Client: The target is deoxyribose-phosphate aldolase from Legionella.

Target sequence: MTIESEYSQTLQCLERDPNQRIVSAEEILTLLDLTLLDTGADEQALSQFVEKITQYPVAAACVYPNHLLHLPRSLPLKRATVVNFPGGVQSLAAVEEDARRAIDEGQADEIDYVFPYTDYLKGKTAHALNHCRTLYQLCRNKQVGFKVILETGAFPSVETLYRACREIIEQGCDFLKTSTGKIAIGATPLAVFTLLKAIYDSNSACGIKVSGGVKQKSHALAFIHLAEYYLDKPVQKSWFRIGASSLLDELIQSP

Starting binder: MEEEERERRERRMTKKAYLYFRFYSLTLEFSEENGDDDDEDIEELIEELEEAFEEFVENYDDDDDDDDDDEELEEELEEIFDKFES

Here is the predicted structure of the unmutated complex.
């Protein structure tokens, strides 16, 4: 059965699933990696962002490395940042240095790492996977969560995406993440299904982070139902995250 | 009465999630049927489809008729795509 054929069958079964759980806006907030990835963010933008993460129980705050120290240290959330972002084209030495500084100086709890997908897709698969393994080991040794951004919209097929996901899981990761949010195609249902399939077929405890274009409660709910159905367990922030900048505003407007 | 209203809102939210999956499937079919080497034109059409879909979902939320037929909703959703075939 092809990935697309299994996807279609899964959606049919999901539509008829009598066990679809009601998921409140409050619960969706607890799955949110609230994101501010704007190099032009001024002090007012950062202050407003800090206000939101203080007031609402999000899972993580995701900011550029130089904004990490703006995040209050007392909040019960994860401090996430990005490396090799967004292009996935930096040297290993540069990415390692950026990750170390983010962890040691910036106190990052989680690193969202852009997989070198351009090199991978050009056939330099061992090179890309070795870089990913190196970053995983660095993060694991410092007890920092490691999320690998595939940039799913850049892959030419779901078969290639699926293979990359399986291989990345073999190197080690705590989450597979769909997208940077910096290219036109972000998280799509087929891409999310493909990541879930790779996690399931690998018999892995790896989680998933859905990011890129998730702007409405209904879209978030669709991905939650898909993940819960396919992996047969309720979502929680330890294995399911949504990366978004505007979704929080949408959730709090709809009581 | 308040619990009946809550259950109605949750059923509508679940249907919106379903409509989103259906919209995506139709967008994929549209892109495959109308895709040429010019990816930029398709991207602009997809953005317009997304806006039309958001308007469609807003109209669904305003409708108090709980007996909407899934086949009628799917036909209405497909009509969005008919407007962009040229």
């Amino acid at each position: 059965m092809t990935i697309e054929s299994e996807y279609s069958q899964t959606l049919q079964c999901l539509e008829r699933d009598p066990n679809q759980r009601i998921v409140s806006a409050e619960e969706i907030l607890t799955l949110l990696d609230l994101t501010l990835l704007d190099t032009g963010a001024d002090e007012q933008a950062l202050s407003q962002f800090v206000e939101k993460i203080t007031q609402y129980p999000v899972a993580a705050a995701c900011v550029y490395p130089n904004h990490l120290l703006h995040l209050p240290r007392s909040l019960p959330l994860k401090r996430a940042t990005v490396v090799n972002f967004p292009g996935g084209v930096q040297s290993l030495a540069a990415v390692e240095e950026d990750a170390r500084r983010a962890i040691d100086e910036g106190q990052a709890d989680e690193i969202d790492y852009v997989f070198p997908y351009t090199d991978y897709l050009k056939g330099k698969t061992a090179h890309a996977l070795n870089h990913c393994r190196t970053l995983y080991q660095l993060c694991r040794n410092k007890q920092v969560g490691f999320k690998v951004i595939l940039e799913t919209g850049a892959f030419p097929s779901v078969e290639t995406l699926y293979r990359a996901c399986r291989e990345i899981i073999e190197q080690g990761c705590d989450f597979l993440k769909t997208s940077t949010g910096k290219i036109a195609i972000g998280a799509t249902p087929l891409a999310v299904f493909t990541l879930l399939k790779a996690i399931y077929d690998s018999n892995s405890a790896c989680g998933i982070k859905v990011s890129g274009g998730v702007k409405q409660k209904s879209h978030a709910l669709a991905f939650i139902h898909l993940a819960e159905y396919y992996l047969d367990k309720p979502v929680q922030k330890s294995w399911f995250r949504i990366g978004a900048s505007s979704l929080l505003d949408e959730l709090i407007q709809s009581p | 009465m308040e619990e009946e209203e809550r259950e109605r809102r949750e059923r509508r939210m679940t249907k919106k999630a379903y409509l989103y999956f259906r919209f995506y499937s139709l967008t994929l079919e549209f892109s495959e049927e109308n895709g040429d080497d010019d990816d930029e034109d398709i991207e602009e059409l997809i953005e317009e489809l997304e806006e039309a879909f958001e308007e469609f979902v807003e109209n669904y939320d305003d409708d108090d008729d709980d007996d909407d037929d899934d086949e009628e909703l799917e036909e209405e959703l497909e009509e969005i795509f008919d407007k962009f075939e040229s």

Consultant: All structures and binding effects here are computed predictions, not measurements.

Client: Say whether E to Q at position 10, E to A at 43 and E to Y at 54 together raise binding.

Consultant: They don't; predicted binding falls sharply. Binder E10 originally rests against target I22, while the other two make no lasting contact. The variant has no reliable placement on the target. Losing the charge at 10 may matter, but the edits can't be separated.

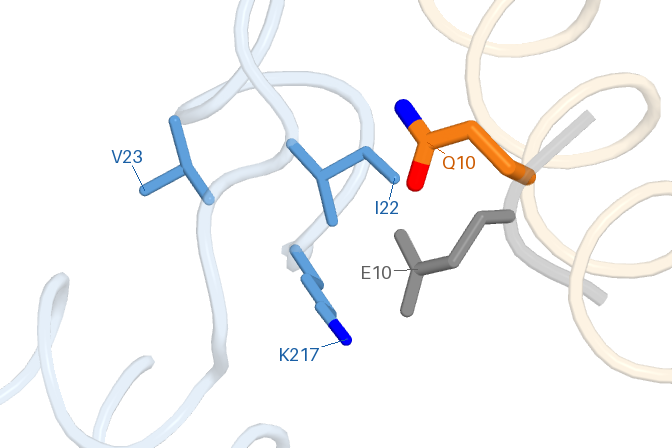
E to Q at position 10 is shown with target I22, V23 and K217, with the old side chain gray, the new one orange and target residues blue. Each close-up shows one of several predicted models, with close polar atoms joined by dashes; a bond that most other predictions lack is treated as absent in the text.

Client: Is E to D at position 10 worth pursuing?

Consultant: Yes, it is predicted to bind better, and becomes the working design. Both residues touch target I22, so the contacts don't explain the gain. Perhaps the shorter acid fits more neatly.

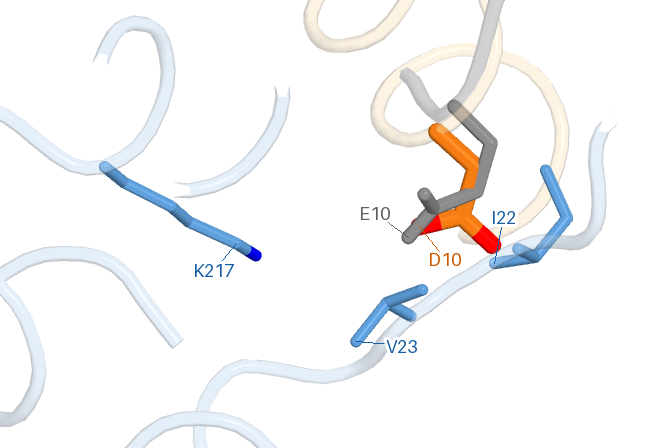
E to D at position 10, with target I22, V23 and K217.

Client: K to Y at position 16 with Y to H at 18: keep or toss?

Consultant: Toss; modelled binding worsens. Binder Y16 loses the contact K16 makes with target S218, though H18 still meets target E15. The binder shifts, gaining a salt bridge from D10 to target K217, while its A17 and Y20 leave target A222 and P189. That lost packing may outweigh the gains.

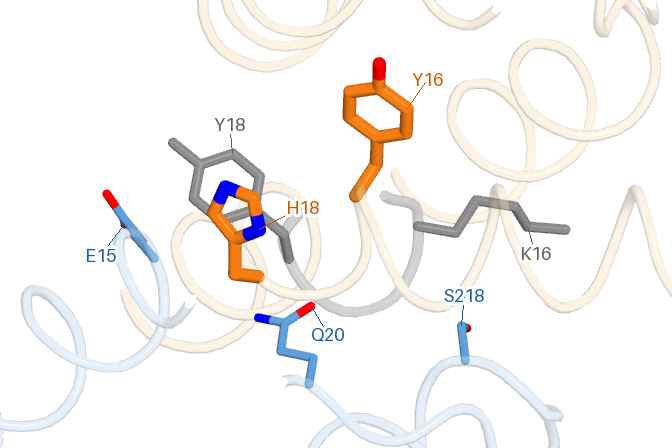
K to Y at position 16 and Y to H at 18, with target E15, Q20 and S218.

Client: Say what A to L at position 17 with F to Y at 21 does to the interaction.

Consultant: It greatly loosens the predicted interaction, leaving no dependable bound arrangement. In the working design, binder A17 lies against target L221 and A222, and F21 sits among target L11, L14, P189, A222 and L226. Leucine could crowd the first site, or tyrosine's hydroxyl could be unwelcome in the oily second.

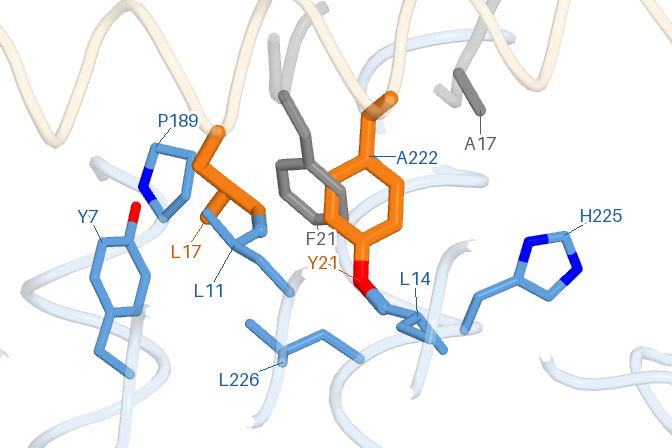
A to L at position 17 and F to Y at 21, with target L11, L14, P189, A222 and L226.

Client: Does L to M at position 28 raise binding?

Consultant: No, computed binding drops steeply. Binder L28 only grazes target L190, whereas M28 reaches target Y7. Binder Y24, one helical turn away, loses its contacts with Y7 and L190 and its hydrogen bond to target T188. The longer side chain may be displacing its neighbour.

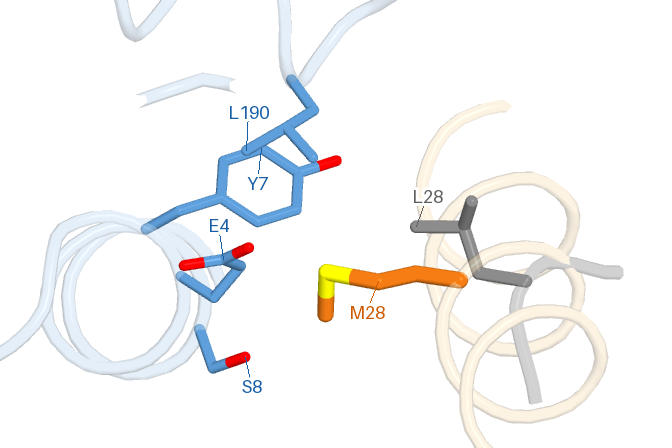
L to M at position 28, with target Y7 and L190.

Client: Is a variant with A to M at position 17, F to I at 21 and D to E at 39 worth pursuing?

Consultant: No, it is expected to bind far worse, with no trustworthy docking. Binder D39, on the second helix, has no steady contact to lose. The other two edits reshape the surface facing target L221 and A222, a plausible cause, though neither is isolated.

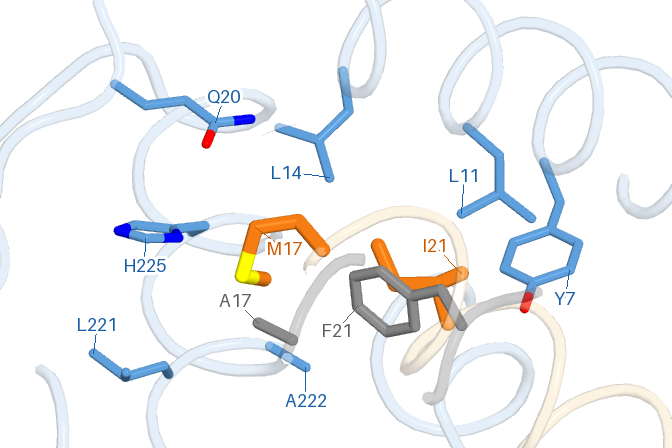
A to M at position 17 and F to I at 21, with target L11, L14, L221 and A222.

Client: Y to R at position 18, Y to M at 24 and D to E at 39: keep or toss?

Consultant: Keep; predicted binding improves, and all three enter the working design. Binder R18 stays against target E15, now offering an opposite charge. M24 retains target T188 and P189 but gives up Y7, L190 and the hydrogen bond. The longer E39 reaches the backbone of target A184 and hydrogen-bonds to it, while binder E50 gains a salt bridge to target K215. Engaging the second helix may help, but the credit is shared.

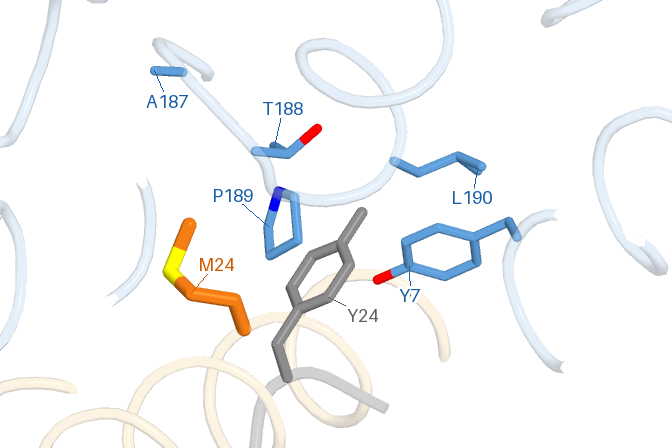
Y to M at position 24, with target Y7, T188, P189 and L190.

Client: What do R to N at position 18 and Y to N at 20 do to the interaction?

Consultant: They loosen it severely in the prediction, and the binder's placement becomes uncertain. Binder R18 normally meets target E15, and Y20 lies against target H219 and F223. Small, neutral asparagine probably replaces neither the long cation nor the broad ring.

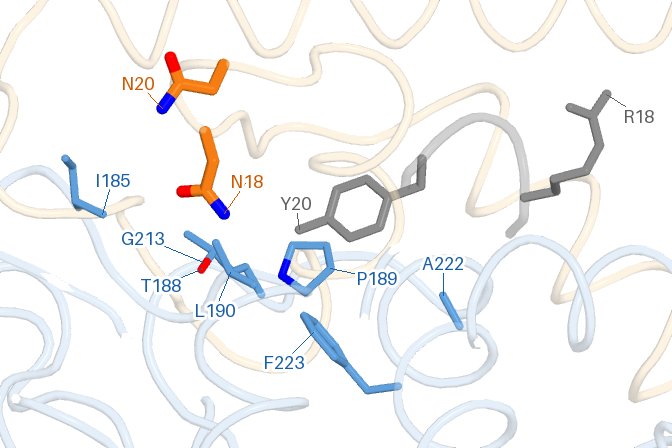
R to N at position 18 and Y to N at 20, laid onto the earlier design's pose, with target P189, A222 and F223.

Client: Say whether S to D at position 25 with D to F at 70 raises binding.

Consultant: It does, by prediction, and both edits carry forward. Binder S25 merely brushes target Y7, whereas D25 presses against it and forms a hydrogen bond; a carboxylate suits a tyrosine hydroxyl. Position 70, on the third helix, makes no steady contact either way. D25 is the likelier contributor, though untested alone. The gain comes despite losing the bonds to target A184 and K215 in this model.

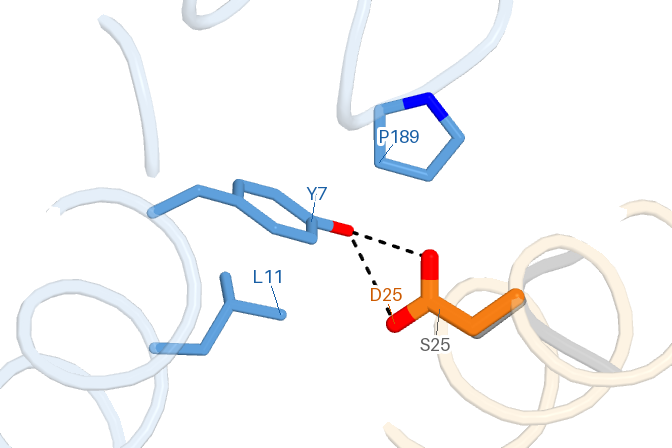
S to D at position 25, with target Y7, L11 and P189.

Client: Is D to Q at position 10 with Y to H at 20 worth pursuing?

Consultant: No, modelled binding is much weaker, and no convincing complex emerges. The binder loses its acid beside target I22 and shrinks the ring against target H219 and F223. Either change could be responsible.

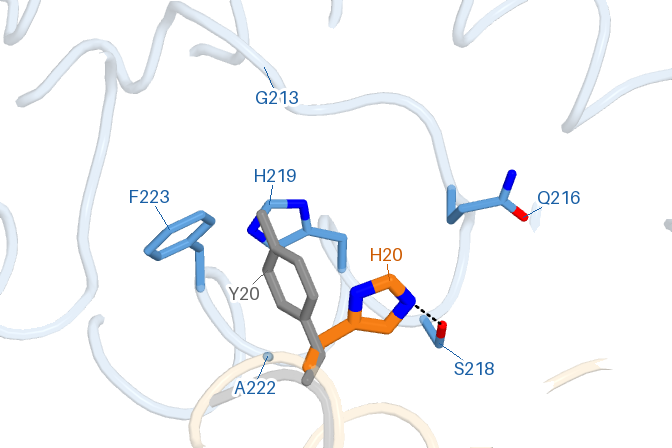
Y to H at position 20, with target H219, A222 and F223.

Client: D to S at position 10 and A to Y at 17: keep or toss?

Consultant: Toss; predicted binding worsens greatly, again without a reliable placement. Serine removes the charge near target I22, and tyrosine puts a large ring where binder A17 fits against target A222. Crowding is plausible but unproven.

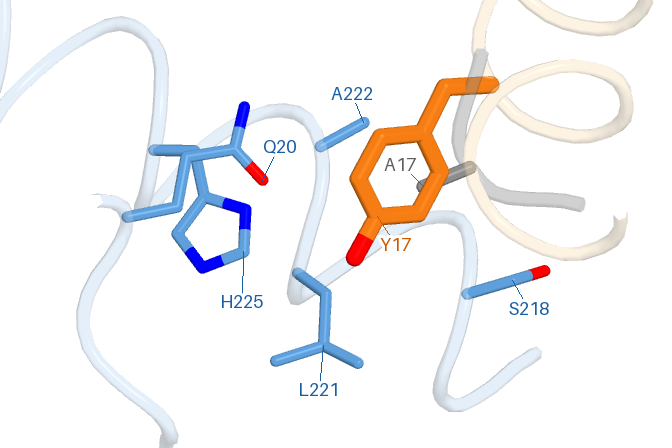
A to Y at position 17, with target L221, A222 and H225.

Client: Say what T to L at position 14 does to the interaction.

Consultant: Nothing notable; the computed interaction holds, and T14 stays. Threonine skims target Q20 and I22, while leucine settles against I22. The salt bridge to target E15 passes from binder R18 to R22. The added hydrophobic contact brings no evident benefit.

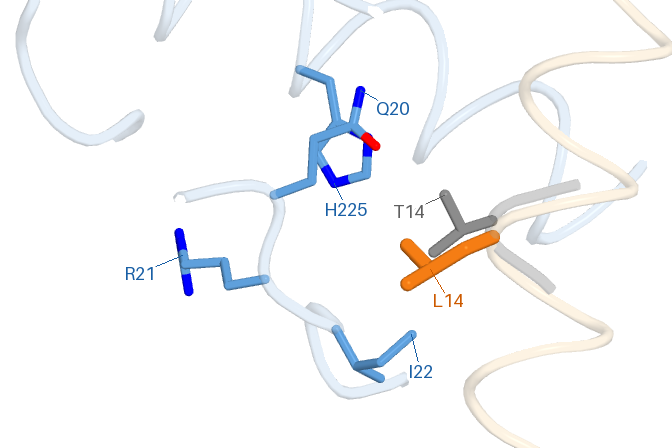
T to L at position 14, with target Q20 and I22.

Client: Does A to M at position 17 raise binding by itself?

Consultant: It doesn't; it lowers predicted binding. Binder A17 touches only target A222, while methionine also reaches S218, L221 and H225. Binder E50 regains target K215, but D10 leaves target I22. The extra bulk may nudge the helix out of its preferred seat.

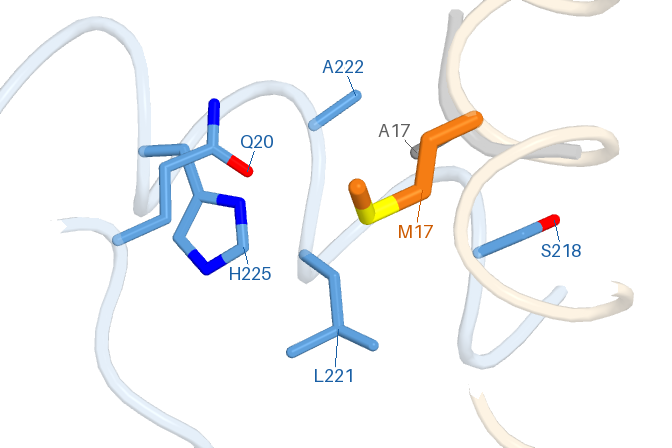
A to M at position 17, with target S218, L221, A222 and H225.

Client: Is F to I at position 21 with E to R at 43 worth pursuing?

Consultant: Yes, it is predicted to bind better and becomes the working design. Binder I21 keeps target L11, P189 and A222 but lets go of the F223 and L226 that phenylalanine reaches. R43 touches target A184, where E43 has no steady contact. Binder A17 regains target L221, while R18 loses its salt bridge to target E15. The smaller hydrophobe may seat the helix better, or arginine may supply the gain.

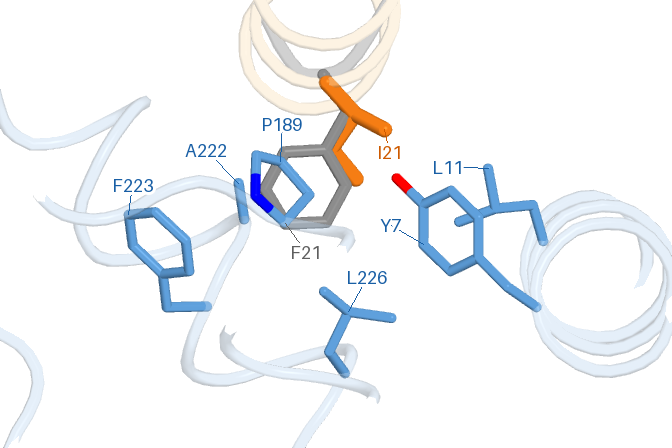
F to I at position 21, with target L11, P189, A222, F223 and L226.

Client: T to L at position 14 with A to M at 17: keep or toss?

Consultant: Either; expected binding is about the same, so the working design stands. Binder L14 again firms up threonine's light contact with target I22, and M17 adds target H225 to L221 and A222. Methionine may be tolerated here because of L14 or the smaller I21.

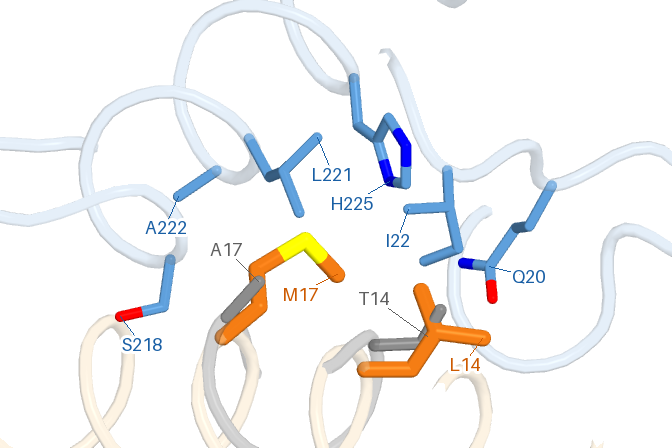
T to L at position 14 and A to M at 17, with target I22, L221, A222 and H225.

Client: Which design is best overall?

Consultant: The working design, carrying D10, R18, I21, M24, D25, E39, R43 and F70. Its predicted binding is far better than the starting binder's, and its interface is modelled with confidence.

Final binder: MEEEERERRDRRMTKKARLYIRFMDLTLEFSEENGDDDEEDIRELIEELEEAFEEFVENYDDDDDDDDDFEELEEELEEIFDKFES

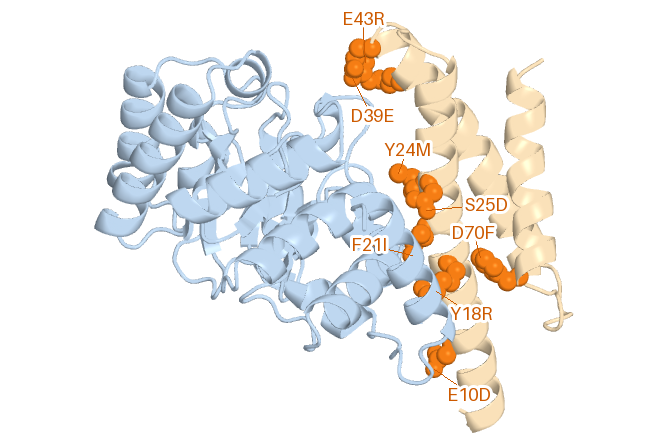
The whole final complex, with the target pale blue, the binder pale orange and side chains that differ from the start as orange spheres.

Client: What does this target want from a binder?

Consultant: The predictions favor a first helix with a closely fitted, largely hydrophobic face. Binder M13 meets target K217, S218 and L221, and small A17 faces L221 and A222. Aromatic Y20 covers target H219 and F223, while nonpolar I21 and M24 sit around target P189. Short acids flank this face, D10 by target I22 and D25 hydrogen-bonded to target Y7.

The second helix adds long side chains. Binder E39, I42 and R43 gather at target A184, and E50 pairs with target K215, though both that salt bridge and the E39 hydrogen bond come and go between models.

The predictions argue against methionine at 28, and extra bulk at 17 never helps. Variants that remove the acid at 10, replace Y20 or put tyrosine at 21 all fare badly, although each carries other edits. Fit appears to matter more than simply touching more of the target.